# Side-chain substitutions in a minibinder against a DUF4276 protein

The target is a DUF4276 domain-containing protein from Sphingomonadales, possibly one domain of a longer chain, and the binder is an 81-residue miniprotein.

Target sequence: MLPDLVLIVEGHGDVVAMPHVVAKIGASCGLPLYTSRPIRSRGWGSIKKAGGLEGFVQLAASRHGCERVLIVVDLDDGCPVTERGLLAGRIDKLHERYGVSIEICFCIREFEAWLLASLEELPESDLKPGLDLPIERHDLIRDAKGSLRKFLEDGYSETADQGELAKRIDPSKLYQRDRSFRRFVKATTGIEYPDLDLMLAL

Starting binder: MNISELEYIFSFKGKILTLRITRLEGDNFRVKAEYKGVTATVDIVEKGASDNEEAILSAFDKAIDKAAPALIKEIKKKLEQ

Here is the predicted structure of the unmutated complex.
């Protein structure tokens, strides 16, 4: 079975974590999903610059069995519609050249927001005592990494912990809680929200 | 970067399977599957690996594609015992 999906992600932690998240989405939806090792982009600025998008898509399209390219980025400033529009012509040329679909998911401020919404999936021994879980309005926390450090008994390091914690995510629960995760599920599965709502119902 | 080992994470029948692939000598790859303490291993020959990082990653992808069906079948068989 060939991977048809290649992810372009921002950081090293994302490279390790995202294959777990994709596989877990597949398992929860009853779909055979997986992805090979993601390509690290180092962020939206690197993608936007002349040749940036083109270089990353060329690498993704060279992967064995690639049919779909999904770019996962954090857009702190600006409008997703405007930013996507600026690249539309470049995307069209790349689709024409390589025959792969290319989609951009401006889905999260940082990956750790999903981990904050998933803390109840961890053993109580990994958490500081007295936490009221799930965290109410985790989406309003501006420093998700700092909050994880405070809430986890042994602290949090992106390079050491992101991948392990990603294995704990329950896609059905997170789908109900987090709008950016819902966008990511739609982007990875290609399934529209009414059907996803039924597939991931609690 | 010099890549000698990768993990591939699959969903199948609502479950998660992890395959670890290790580059051996030459064009040889070892793929090991583990699920709930049950393991299976196969060695795959896949030509085309080189010092080029993208060629190595492509060879890993091809080796996984060859190995995964047999490993999944063997894991399922062992679980039924």
């Amino acid at each position: 079975m060939l991977p048809d999906l290649v992810l372009i992600v921002e950081g090293h932690g994302d490279v390790v974590a995202m294959p777990h998240v994709v596989a877990k989405i597949g398992a929860s939806c009853g779909l055979p999903l997986y992805t090979s090792r993601p390509i690290r982009s180092r962020g939206w600025g690197s993608i936007k610059k002349a040749g940036g998008l083109e270089g990353f898509v060329q690498l993704a399209a060279s992967r064995h069995g690639c049919e779909r390219v999904l770019i996962v980025v954090d857009l702190d400033d600006g409008c997703p519609v405007t930013e996507r529009g600026l690249l539309a012509g470049r995307i069209d040329k790349l689709h024409e050249r390589y025959g792969v679909s290319i989609e951009i998911c401006f889905c999260i401020r940082e990956f750790e927001a999903w981990l904050l919404a998933s803390l109840e999936e961890l053993p109580e021994s990994d958490l500081k005592p007295g936490l009221d879980l799930p965290i109410e309005r985790h989406d309003l926390i501006r420093d998700a990494k700092g909050s994880l450090r405070k809430f986890l008994e042994d602290g949090y390091s992106e390079t050491a912990d992101q991948g392990e914690l990603a294995k704990r995510i329950d896609p059905s629960k997170l789908y109900q809680r987090d709008r950016s995760f819902r966008r990511f599920v739609k982007a990875t599965t290609g399934i529209e929200y009414p059907d996803l709502d039924l597939m991931l119902a609690l | 970067m010099n890549i000698s080992e990768l993990e591939y994470i699959f969903s199948f029948k609502g479950k998660i399977l992890t395959l670890r692939i290790t580059r051996l000598e030459g064009d040889n790859f070892r793929v090991k599957a583990e699920y709930k303490g049950v393991t299976a291993t196969v060695d795959i020959v896949e030509k085309g690996a080189s010092d080029n990082e993208e060629a190595i990653l492509s060879a890993f992808d091809k080796a996984i594609d060859k190995a995964a069906p047999a490993l999944i079948k063997e894991i399922k068989k062992k679980l039924e015992q």

All structures and binding outcomes here are computed predictions, not assay measurements.

The site combines a target helix bearing P19, H20, A23, K24, G26 and A27, the loop from L31 to R37, the N-terminus, and a patch around L59, R63 and H64. The binder's first two strands meet that helix and loop, while its own helix faces the patch and the N-terminus. Every substitution is in the binder, and each design is built from and compared with the working design, the best so far.

## G14->S + E54->M + D65->I

For G14->S + E54->M + D65->I, the model expects binding to fall sharply, with no reliable pose. In the starting binder, loop residue G14 grazes target A27. On the helix, E54 rests on target L59 and forms a salt bridge with R63, while D65 hydrogen-bonds to the target backbone at M1 and L2. Methionine and isoleucine cannot make those polar contacts, and serine restricts the loop, but the effects cannot be separated. The starting binder remains the working design.

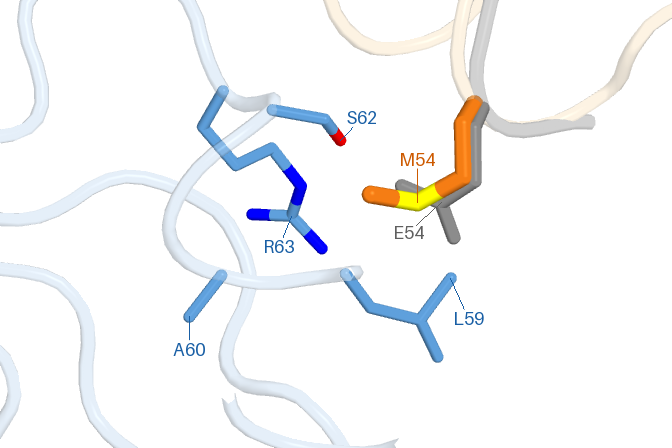
E54->M, overlaid on the earlier pose near target L59, S62 and R63, with the old side chain gray, the new one orange and target residues blue. These views use one predicted model apiece and draw its polar contacts as dashes; the text counts only contacts that most of the models share.

## L57->M

If L57->M is introduced, the predicted verdict for binding is improvement. Both side chains pack from the binder helix against target R37 and R63, so the contacts do not explain the gain. Flexible methionine may fit better along the arginines' aliphatic stems. M57 enters the working design.

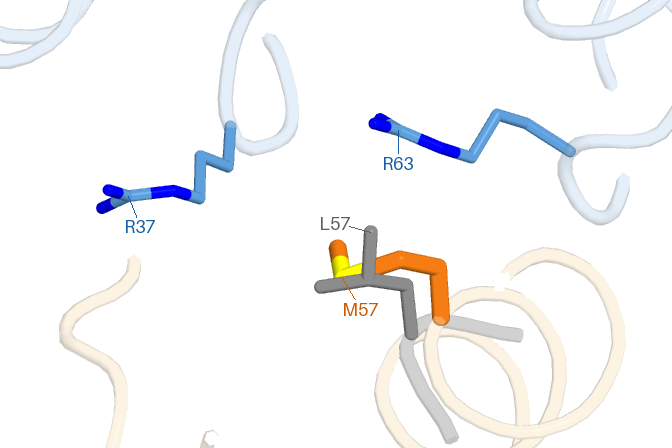
L57->M beside target R37 and R63.

## I16->V

If we introduce I16->V, we see tighter predicted binding. On the second strand, valine keeps isoleucine's packing against target A23 and K24 but no longer reaches A27. Binder S11 also loses its packing on A23 and its backbone hydrogen bond to L33. A gain despite these losses suggests that the smaller side chain sits more comfortably against the target helix. V16 is carried forward.

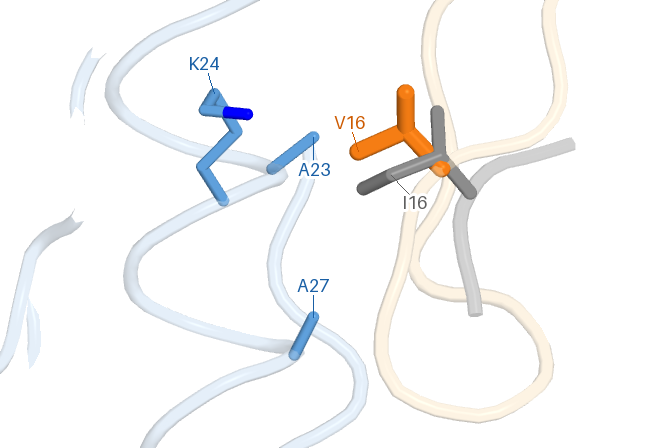
I16->V facing target A23, K24 and A27.

## F10->I

For F10->I, the model expects binding to fall steeply. Phenylalanine on the first strand touches target M1 and Y34. Isoleucine keeps only Y34, while binder S11 regains A23. Losing the ring's reach may matter in this background, though so modest a change hardly explains the size of the drop. F10 stays for now.

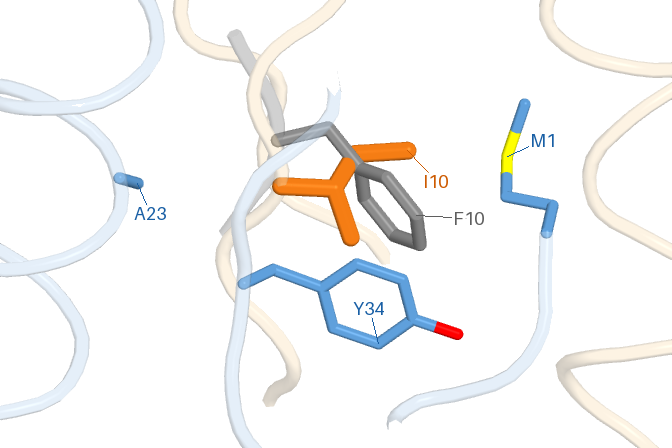
F10->I with target M1, A23 and Y34.

## I9->W + V16->F + K62->S

With I9->W + V16->F + K62->S, the predicted verdict is severe impairment, and no dependable pose emerges. Binder I9 lies against target P19, H20 and A23, V16 against A23 and K24, and K62 against H64. Two large rings could crowd the target helix, and serine may be too short to reach H64. None is tested alone, and none is kept.

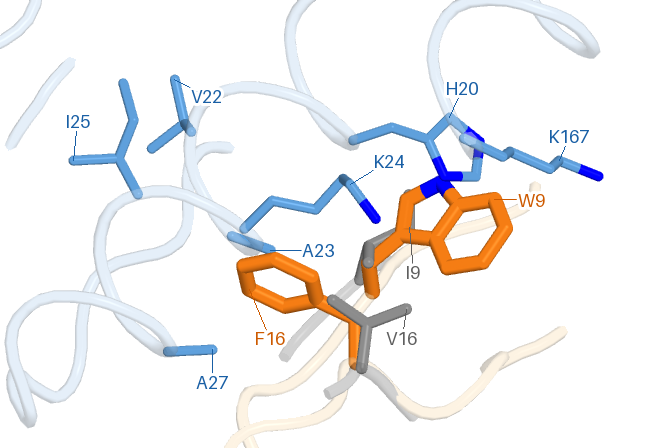
I9->W + V16->F, overlaid on the earlier pose near target H20, A23, K24 and A27.

## F12->S

If we introduce F12->S, we see far looser predicted binding and no trustworthy pose. F12, on the first strand, has no stable target contact in the working design, so the contacts offer no explanation. Its ring may support the hairpin that presents binder S11. The phenylalanine stays.

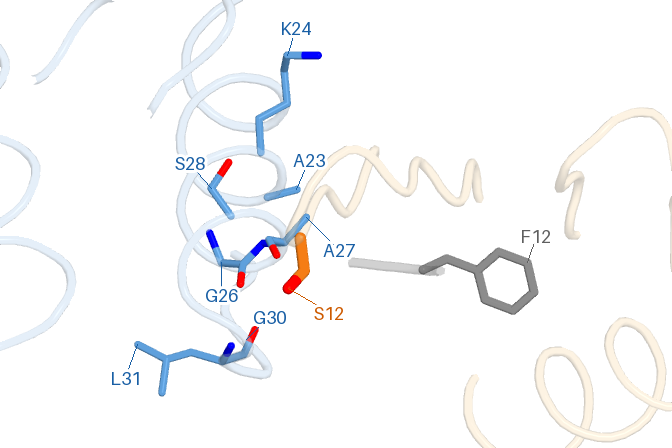
F12->S, overlaid on the earlier pose near target G26, A27 and L31.

## S58->T

For S58->T, the model expects binding to drop sharply and cannot place the binder with confidence. S58 only brushes target H64. Threonine keeps the hydroxyl but adds a branching methyl, which could crowd a close approach or strain the binder helix. Both explanations are tentative, and S58 is retained.

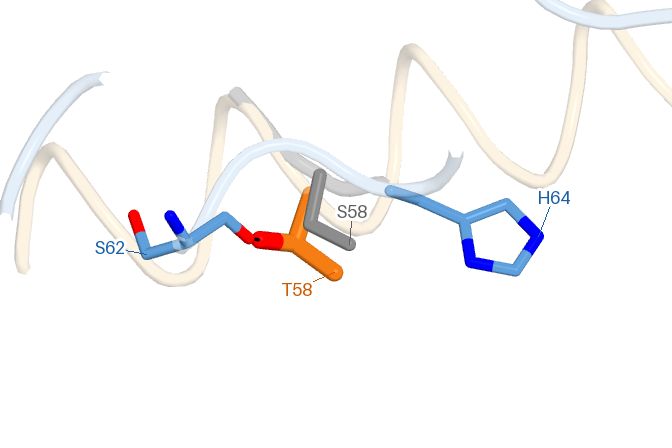
S58->T beside target S62 and H64.

## Y8->H + V16->Y + D61->W

If Y8->H + V16->Y + D61->W is introduced, the predicted verdict is major impairment, without a settled pose. In the working design, Y8 packs on target Y34 and S36, V16 on A23 and K24, and D61 on H64. Histidine offers less surface than tyrosine, while the other two substitutions add considerable bulk. Crowding at binder position 16 is again plausible but not isolated. All three are discarded.

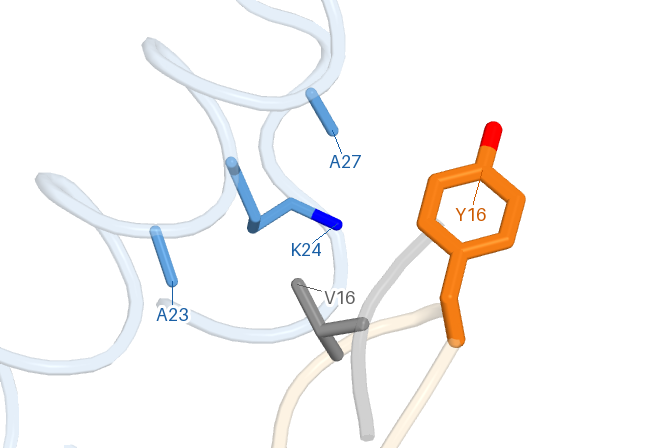
V16->Y, overlaid on the earlier pose against target A23, K24 and A27.

## V16->E

If we introduce V16->E, we see much looser predicted binding, and the pose becomes uncertain. Glutamate might seem a partner for target K24, but valine's packing there also involves A23. The position probably needs a compact nonpolar group against the alanine and the lysine stem, where a carboxylate would be costly to bury. V16 stays.

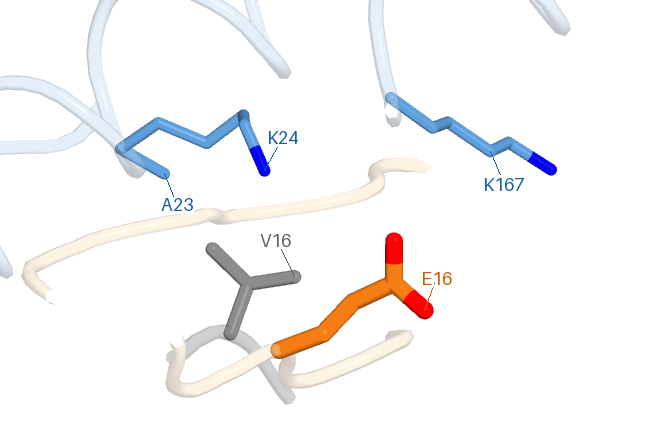
V16->E, overlaid on the earlier pose near target A23, K24 and K167.

## I9->T + E54->D + M57->E + E74->Q

For I9->T + E54->D + M57->E + E74->Q, the model expects a steep fall in binding and finds no convincing pose. Threonine puts a hydroxyl where binder I9 meets target P19, H20 and A23. Aspartate shortens E54, which now rests on target L59 and S62, and glutamate puts a charge where M57 packs on R63. Binder E74 has no lasting target contact. Lost nonpolar packing is a possible cause, and the working design is unchanged.

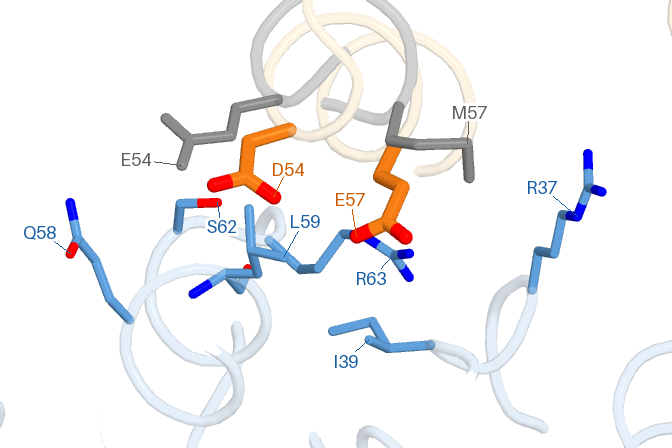
E54->D + M57->E, overlaid on the earlier pose near target R37, L59, S62 and R63.

## I9->V + S11->D + I44->L + M57->E

With I9->V + S11->D + I44->L + M57->E, the predicted verdict is severe impairment, with no reliable placement. Binder S11 nestles against target G26 and A27 and hydrogen-bonds to the backbone of A23, A27 and L31. Aspartate cannot donate such bonds and may be repelled by backbone carbonyls. Valine trims I9 and glutamate again replaces M57, while I44 on the fourth strand has no steady target contact. The cause remains unassigned, and the set is dropped.

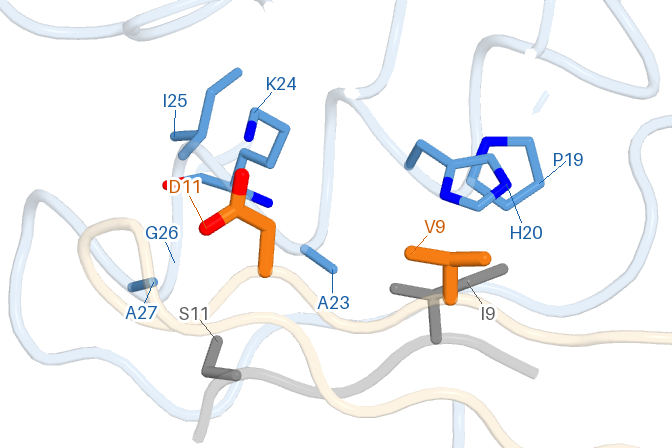
S11->D + I9->V, overlaid on the earlier pose along target P19, H20, A23, G26 and A27.

## I9->R + F10->L + K15->R + E54->D

If we introduce I9->R + F10->L + K15->R + E54->D, we see far looser predicted binding and no credible pose. Arginine brings length and charge to I9's contact with target P19, H20 and A23, making it a reasonable suspect. However, leucine also replaces the ring touching target M1 and Y34, and E54 is shortened beside L59 and S62. Binder K15 merely skims target A27. None is carried forward.

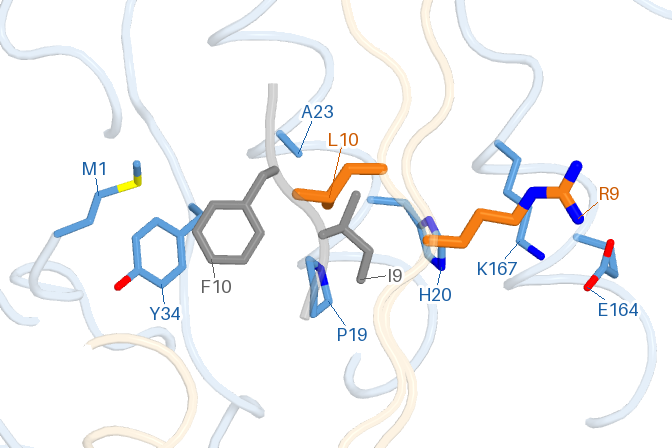
F10->L + I9->R, overlaid on the earlier pose near target M1, P19, H20, A23 and Y34.

## I3->L + E7->Y + T18->V

For I3->L + E7->Y + T18->V, the model expects binding to fall sharply, leaving the pose unresolved. Binder I3, in a loop, lightly touches target R37, and E7 on the first strand just reaches H20. T18 on the second strand has no stable target contact. These marginal contacts do not explain the loss, and the working design stands.

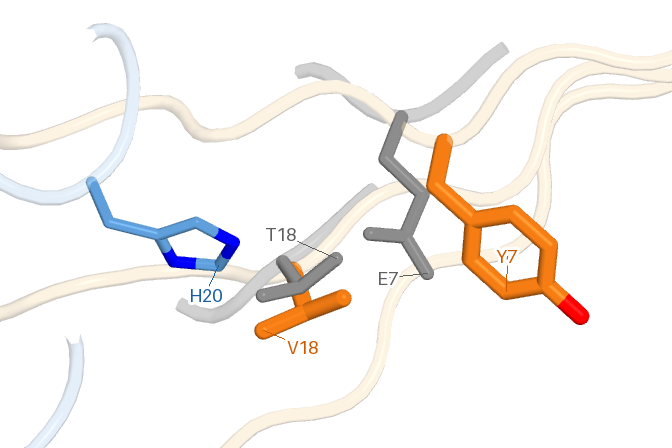
E7->Y + T18->V, overlaid on the earlier pose near target H20.

## N2->K + F10->I + N52->D + M57->I

If N2->K + F10->I + N52->D + M57->I is introduced, the predicted verdict is improvement. Binder I57 packs on target R37 as well as R63, whereas M57 had come to touch only R63. I10 again keeps Y34 and loses M1. Binder loop positions 2 and 52 make no steady target contact before or after.

Elsewhere, binder L6 gains packing on target R37, E53 forms a salt bridge with it, and S11 regains A23, while Y8 loses S36. Better engagement of R37 may account for the gain, though no single substitution can be credited. F10->I does poorly alone, so its effect appears to depend on context. All four enter the working design.

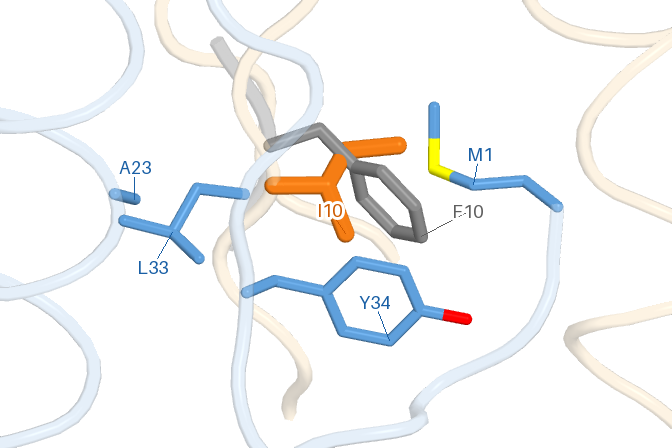
F10->I with target M1, A23, L33 and Y34.

## I9->F + S11->E + K15->F

If we introduce I9->F + S11->E + K15->F, we see much looser predicted binding, with no dependable pose. Binder S11 packs on target A23, G26 and A27 and hydrogen-bonds to the backbone of L31 and L33, a niche that probably cannot hold glutamate. Rings also replace I9, against target P19, H20 and A23, and K15, at the edge of A27. Any could contribute, and none is kept.

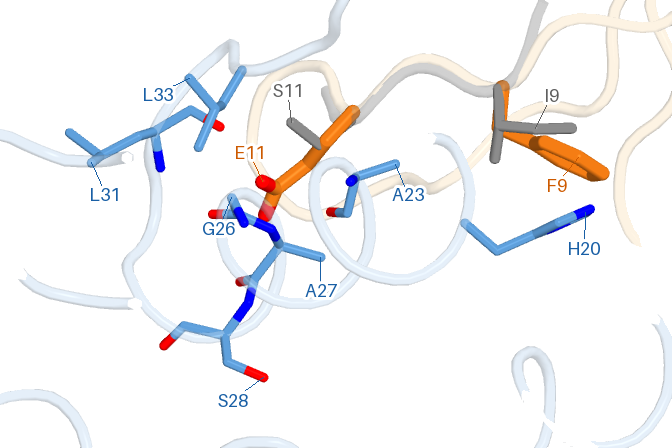
S11->E + I9->F, overlaid on the earlier pose near target H20, A23, G26, A27, L31 and L33.

## L17->F + R20->T + D65->S

For L17->F + R20->T + D65->S, the model expects binding to rise. Binder D65 packs on target M1, L2 and H64 and hydrogen-bonds to H64 and the M1 backbone. Serine keeps only the L2 packing, and binder D61 loses H64. Second-strand positions 17 and 20 have no steady target contact in either form. The contacts do not explain the gain, which might come from burying less charge or from a better-packed binder. All three are carried forward.

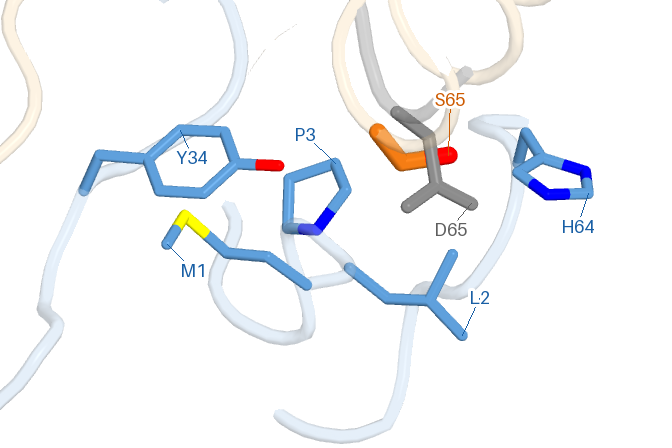
D65->S with target M1, L2, P3, Y34 and H64.

## I10->Q + S11->D + E54->S + K62->R

With I10->Q + S11->D + E54->S + K62->R, the predicted verdict is major impairment, and no firm pose is found. Glutamine makes the contact with target Y34 polar, and aspartate removes the hydroxyl that bonds to the backbone of L31 and L33. Serine cannot reproduce E54's salt bridge with target R63, and arginine enlarges the side chain against H64. With several contacts at risk together, the cause is unclear. The set is discarded.

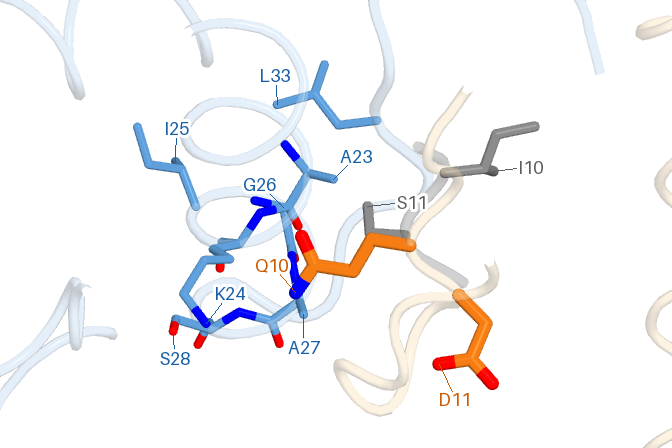
S11->D + I10->Q, overlaid on the earlier pose near target A23, G26, A27 and L33.

## The resulting design and what the target favors

The best design carries N2->K + F10->I + I16->V + L17->F + R20->T + N52->D + L57->I + D65->S. Its predicted binding is far better than the starting binder's, and its interface is modelled with confidence.

Final binder: MKISELEYIISFKGKVFTLTITRLEGDNFRVKAEYKGVTATVDIVEKGASDDEEAIISAFDKAISKAAPALIKEIKKKLEQ

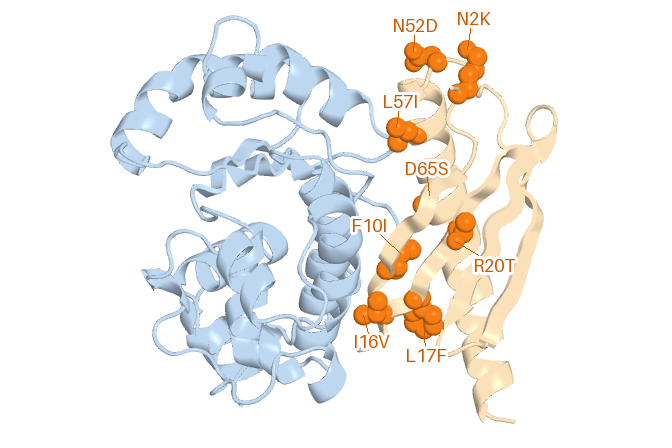
The final complex, with the target pale blue, the binder pale orange and side chains that differ from the start as orange spheres.

Against the target helix, the predictions favor compact binder side chains: isoleucine at 9 on P19, H20 and A23, valine at 16 on A23 and K24, and serine at 11. That serine hydrogen-bonds to the target backbone at L31 and L33, and its own backbone pairs with L33. Every design that replaces I9 or S11 fares poorly, though always alongside other substitutions. Binder Y8, I10 and I64 supply largely nonpolar surface for target Y34, and F12 ends up against M1.

Around the target's arginines, the predictions favor nonpolar packing flanked by acids. Binder L6 packs on R37 and position 57, as methionine or isoleucine, on R63, while E53 and E54 form the respective salt bridges. Binder S58 hydrogen-bonds to the target backbone at S62 and H64, D61 hydrogen-bonds to S36, and K62 rests on H64. Position 65 can meet target L2 with a small serine.

The clearest substitutions to avoid are V16->E, F12->S and S58->T, each strongly unfavorable alone, as is F10->I without its companion changes. On weaker evidence from combined substitutions, the predictions also disfavor rings at binder positions 9 and 16, acids at 11 and 57, and replacing E54.